# Mutations in a minibinder against a 2Fe-2S ferredoxin-type protein

The target is a 2Fe-2S ferredoxin-type domain-containing protein from Alteromonadales, or one domain of it: MTKITFIEANGKHKTVEAENGLSLMVAAMENNITGIPAICNGCCSCGTCLVEFSREDLALTSTKYFGEEQVLEKLKNSNSKSRLACQVIVSDKLANSRVQVI

The starting design is a 94-residue minibinder: NKFPIAKEILVPPDGQMIIVDENGNLMMFPGGVKNFSAFMKVVIRKASKEELEDIRKSLEYMLKNLDSYPGMSEEFRRELRRVLKELLELVKNR

The binder's first helix lies against target Leu22, Met25, Met29 and Glu30. Its third strand and the following loop meet target Cys43, Cys44, Gln87 and Ile89, while its second strand reaches target Tyr65.

All structures and binding effects described here are computed by a prediction model, not measured in a laboratory. Each round mutates the working design, the best binder so far, and is compared with it.

## The first strand and the helices

In round 1, Pro12→Met makes the design more likely to bind, by the model. Proline in the first strand has no stable target contact, whereas methionine rests against target Phe66. Binder Asp14 and Gln16 also gain hydrogen bonds to that residue's backbone, and Gln16 gains one to target Gln87. A flexible nonpolar side chain against the aromatic ring may anchor this whole segment. The mutation is kept.

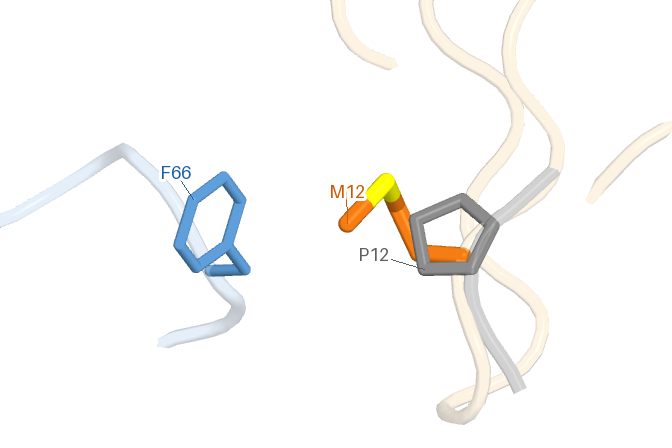
Pro12→Met beside target Phe66, with the old binder laid onto the new pose, the old side chain gray, the new one orange and the target residue blue. In every panel, a dashed line is a polar contact in that particular model; only those that persist from model to model count as bonds in the text.

Round 2, Ser58→Ala, leaves the score essentially unchanged. Neither residue, in the second helix, holds a contact with the target, and serine stays.

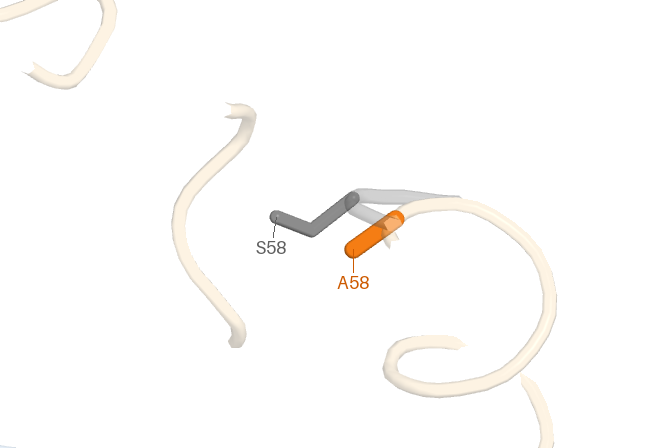
Ser58→Ala, with no target residue near enough to draw.

Round 3 pairs Val42→Ile with Arg45→His and is about as likely to bind, by the model. Isoleucine covers target Met29 and Glu30 as valine does, and histidine gives up only a glancing contact with that glutamate. Neither is adopted.

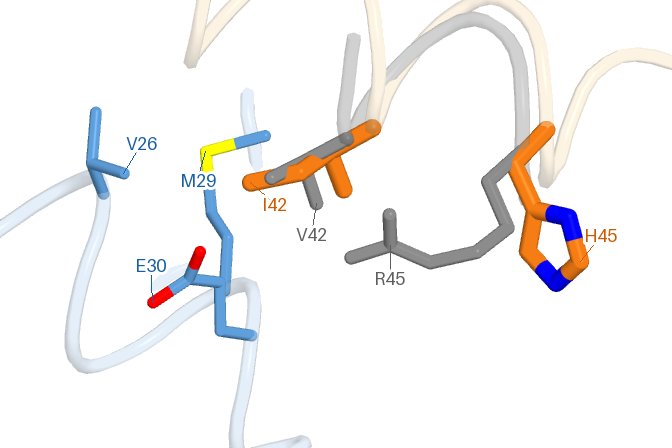
Val42→Ile and Arg45→His near target Val26, Met29 and Glu30.

## The third strand, its loop and the first helix

Round 4, Met28→Phe with Phe39→His, is inferior by the score. Binder Phe28 reaches target Phe66 but loses target Gly67 and a backbone hydrogen bond to target Gln87. The more polar His39 keeps target Met29 but leaves Met25 and Gly42. The contacts of binder Met12, Asp14 and Gln16 with target Phe66 also disappear. Either mutation could be responsible, and both are dropped.

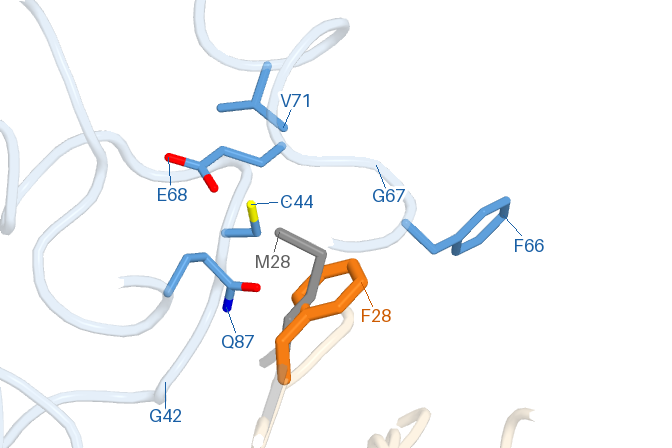
Met28→Phe among target Cys44, Phe66, Gly67 and Gln87.

With Asn25→Met and Asn35→Leu, round 5 is expected to give a weaker binder. Position 25 still meets target Cys43. Leucine lies against target Leu22 and Ser23, but its side chain cannot replace asparagine's hydrogen bonds to the target backbone at Gly21 and Ser23. That loss may matter, although the round 1 contacts with target Phe66 also vanish.

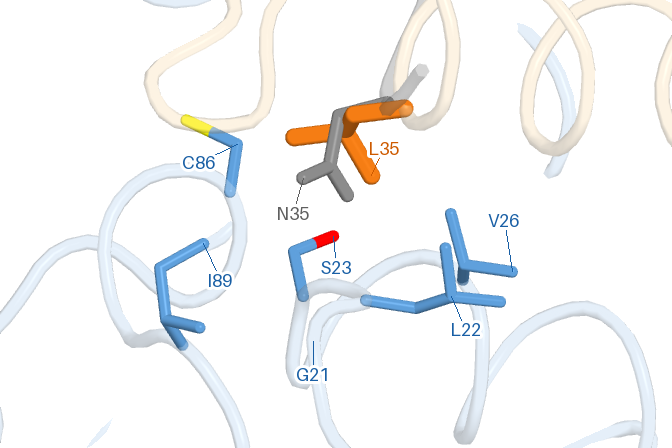
Asn35→Leu beside target Gly21, Leu22 and Ser23.

In round 6, Met27→Thr and Phe39→Trp make binding less likely, by the model. Threonine adds a hydrogen bond to the backbone of target Gly42, and tryptophan retains target Met25, Met29 and Gly42. The visible loss lies elsewhere, between binder residues 12, 14 and 16 and target Phe66, suggesting that the pair shifts how the binder sits.

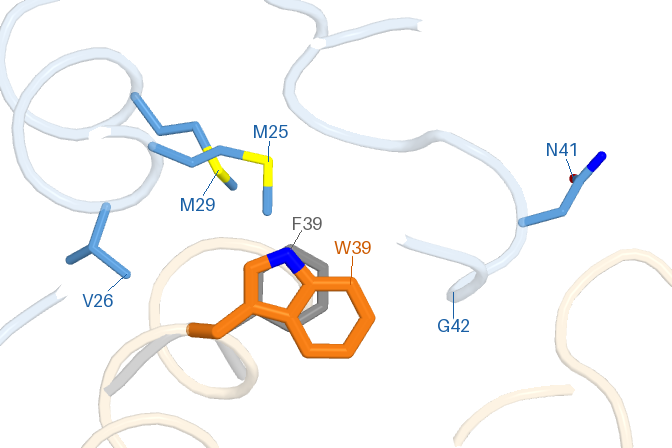
Phe39→Trp against target Met25, Met29 and Gly42.

Pro30→Asn, in round 7, is inferior by the score. Asparagine keeps target Tyr65, Gln87 and Ile89 and adds a hydrogen bond to the Gln87 backbone, but loses target Cys86. Binder Asp14 and Gln16 also lose their bonds to target Phe66. Proline's rigid ring may shape this loop in a way the new bond cannot offset. The working design still carries only Pro12→Met.

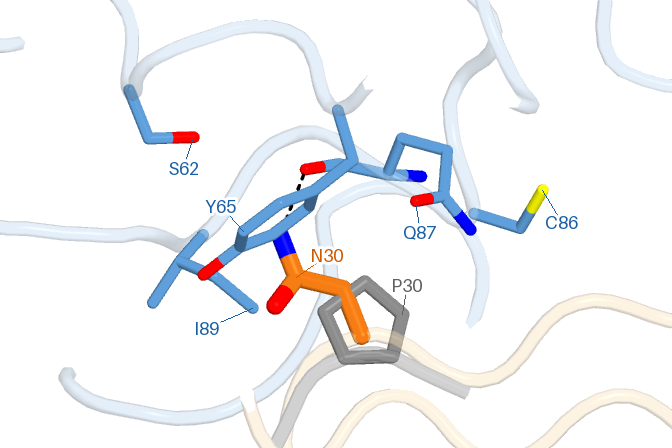
Pro30→Asn near target Tyr65, Cys86, Gln87 and Ile89.

## The second strand and the interface margins

Round 8 introduces Gln16→Asn, which is expected to make a stronger binder. Both amides lie against target Tyr65 and hydrogen-bond to target Gln87 and the Phe66 backbone, so the contacts do not explain the gain. Possibly the shorter side chain gives up less freedom in making the same bonds. Asn16 joins the working design.

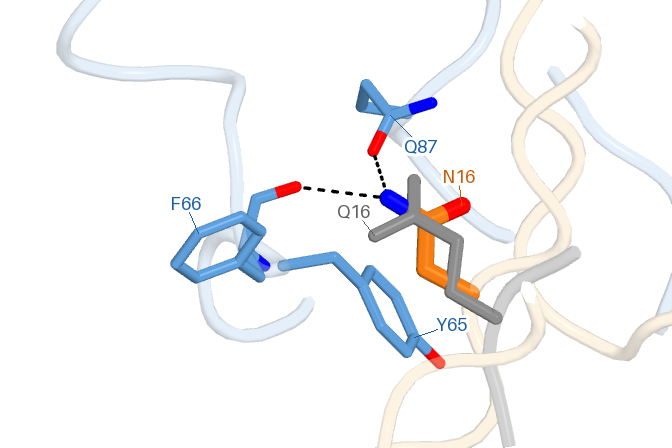
Gln16→Asn beside target Tyr65, Phe66 and Gln87.

In round 9, Lys46→Leu is less likely to bind, by the model. Lysine hydrogen-bonds from the first helix to target Asn32 and the Met29 backbone, whereas leucine has no side-chain donor and makes no lasting contact. A new salt bridge between binder Lys34 and target Glu19 apparently fails to compensate, and Lys46 stays.

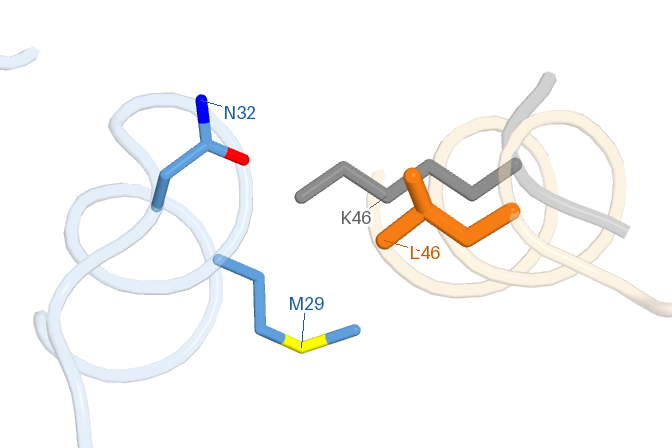
Lys46→Leu near target Met29 and Asn32.

Round 10 combines Asn1→Ser with Gly31→Glu and is superior by the score. Position 1 has no persistent target contact before or after. Glutamate, unlike glycine, brushes target Gly21, Tyr65 and Ile89. These faint contacts do not clearly explain the gain, and neither mutation is tested alone. Both are carried forward.

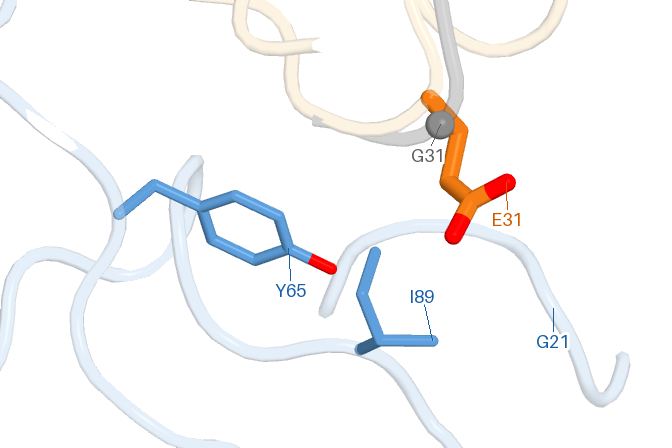
Gly31→Glu near target Gly21, Tyr65 and Ile89.

Asn16→Ser and Ala38→Val, in round 11, are expected to give a much weaker binder. Serine, probably too short to reach, loses target Tyr65 and the hydrogen bonds to target Phe66 and Gln87. Valine meets target Leu22 and Val26 as alanine does. The lost bonds offer a plausible cause, but a branched residue in the helix may also contribute.

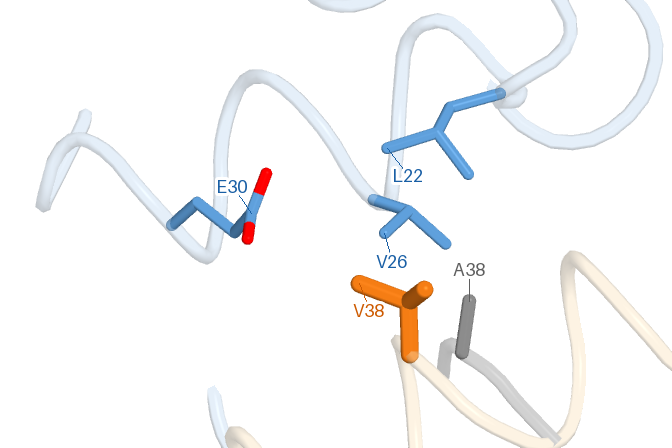
Ala38→Val facing target Leu22 and Val26.

Round 12, Ile18→Val with Lys34→Met, scores about level with the working design. Valine gives up a marginal contact with target Phe66, while methionine keeps target Leu22 and adds Gly21. Binder Met27 gains target Cys44, but binder Asn25 leaves target Cys43 and binder Leu26 loses its backbone bonds to target Cys44 and Ser45. Gains and losses may cancel, and the pair is not kept.

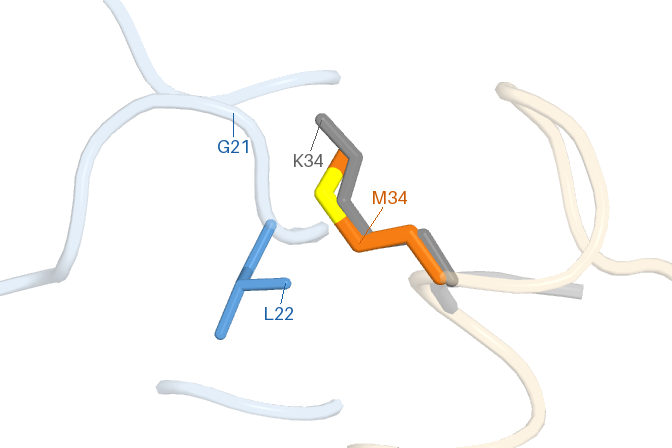
Lys34→Met beside target Gly21 and Leu22.

In round 13, Pro30→His with Glu31→Trp is far less likely to bind, by the model. Histidine hydrogen-bonds to target Gln87 but loses Tyr65 and Cys86, and tryptophan settles against target Gly21. Although binder Met28 picks up target Tyr65, binder Met12 and Asp14 lose their hold on the target's Tyr65–Phe66 loop. Replacing proline probably contributes, as in round 7, and the bulky tryptophan may add to the disruption.

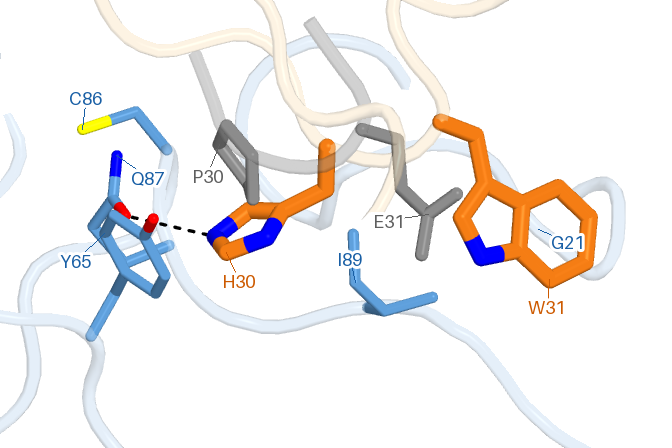
Pro30→His and Glu31→Trp among target Gly21, Tyr65, Cys86, Gln87 and Ile89.

## The helix face and the strand backbone

Round 14, Asn35→Thr, is inferior by the score. Asparagine rests on target Leu22 and hydrogen-bonds to the Ser23 backbone, whereas threonine only grazes target Gly21 and Ile89. A salt bridge appears between binder Arg45 and target Glu30 without rescuing the design. Polarity alone seems insufficient at position 35, where the amide's reach may matter.

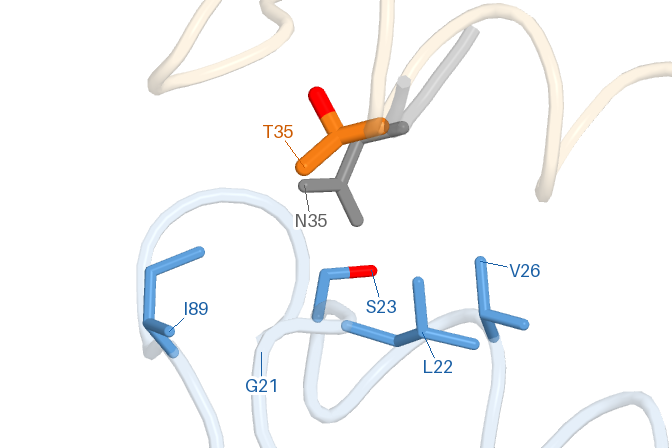
Asn35→Thr near target Gly21, Leu22, Ser23 and Ile89.

Arg45→Tyr, in round 15, leaves predicted binding about the same. Arginine only skims target Glu30 and tyrosine finds no stable partner, so little seems at stake, even though binder Met27 loses target Gly42. Arginine stays.

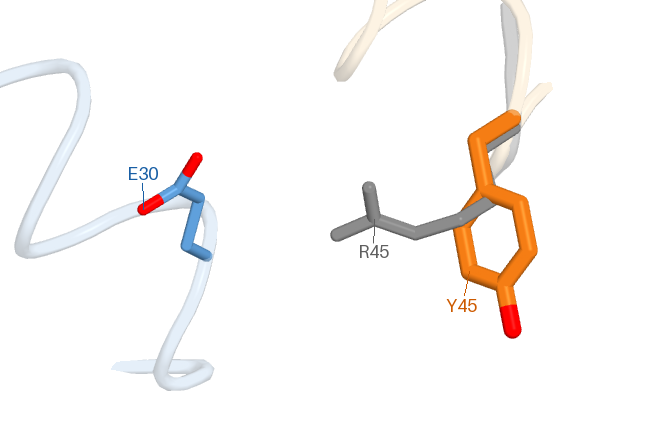
Arg45→Tyr near target Glu30.

In round 16, Phe39→Ile is expected to produce a weaker binder. Isoleucine keeps target Met25 and Met29 but trades Gly42 for Val26, and binder Arg45 again pairs with target Glu30. Phenylalanine's flat ring probably spans the space from the methionines to the target's Gly42 loop better than a short, branched chain.

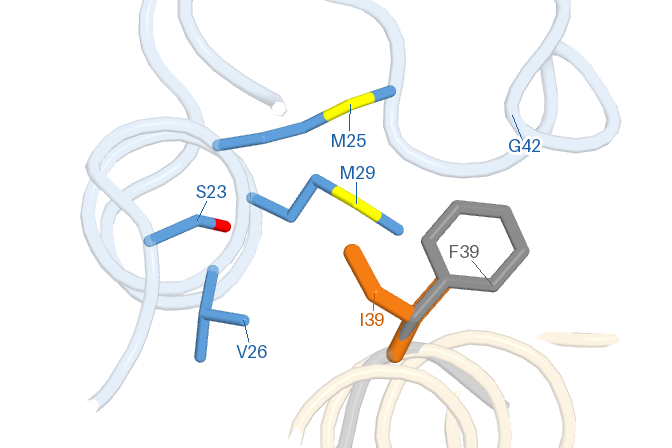
Phe39→Ile among target Met25, Val26, Met29 and Gly42.

Round 17 joins Ala38→Trp to Glu51→Ile and is far inferior by the score. Tryptophan retains target Leu22 but loses Val26, while position 51 shifts a faint contact from target Ile39 to Asn41. Binder Leu26 loses its backbone bond to target Cys44 and its packing against Ser45, and binder Met28 leaves target Cys44. The salt bridge from binder Arg45 to target Glu30 reappears. The large ring may wedge the partners apart, though its effect is not isolated.

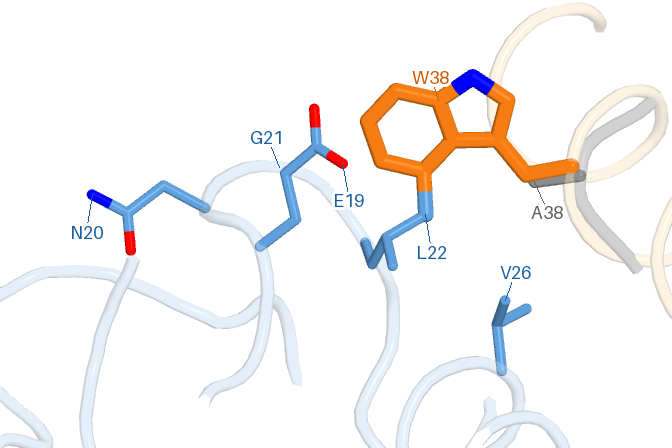
Ala38→Trp near target Gly21, Leu22 and Val26.

In round 18, Asn16→Gln with Leu26→Pro is less likely to bind, by the model. Glutamine keeps the same contacts but reverses the favorable mutation of round 8. Proline, which lacks a backbone NH, loses leucine's hydrogen bonds to target Cys44 and Ser45 and makes only light contact there. Both mutations plausibly contribute, and neither is kept.

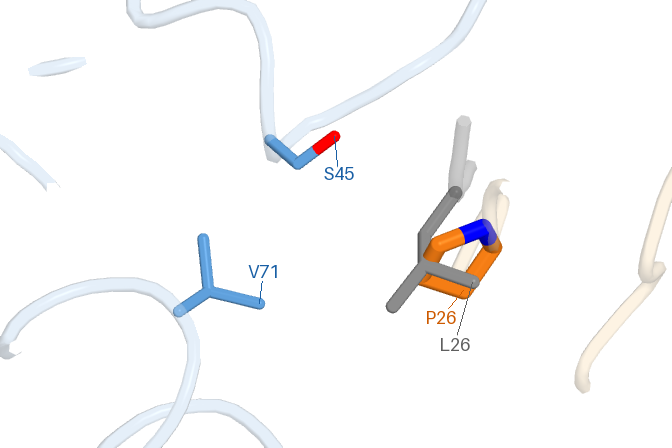
Leu26→Pro near target Ser45 and Val71.

## The whole interface

The best design is that of round 10, which carries Asn1→Ser, Pro12→Met, Gln16→Asn and Gly31→Glu and is expected to be a much stronger binder than the start.

Its interface is predicted with confidence, and its sequence is: SKFPIAKEILVMPDGNMIIVDENGNLMMFPEGVKNFSAFMKVVIRKASKEELEDIRKSLEYMLKNLDSYPGMSEEFRRELRRVLKELLELVKNR

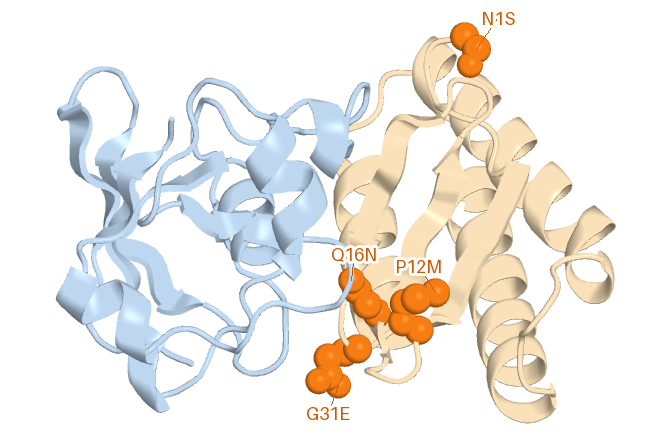
The final complex, with the target pale blue, the binder pale orange and side chains that differ from the start as orange spheres.

At the target's Tyr65–Phe66 loop and Gln87, the predictions favor nonpolar binder Met12 alongside hydrogen-bonding Asp14 and a short amide at position 16. Along the third strand and its loop, they favor a backbone at binder position 26 that can pair with target Cys44, followed by flexible Met28 and rigid Pro30.

On the binder's first helix, they favor an amide at 35, phenylalanine at 39, valine or isoleucine at 42, a long hydrogen-bond donor such as lysine at 46 and, less certainly, a small residue at 38. Binder positions 45 and 58 tolerate the replacements tried. The predictions argue against removing the hydrogen bonds at 16, 35 and 46, adding bulk at 30 or 38, and accepting a new local contact at the cost of the hold on target Phe66.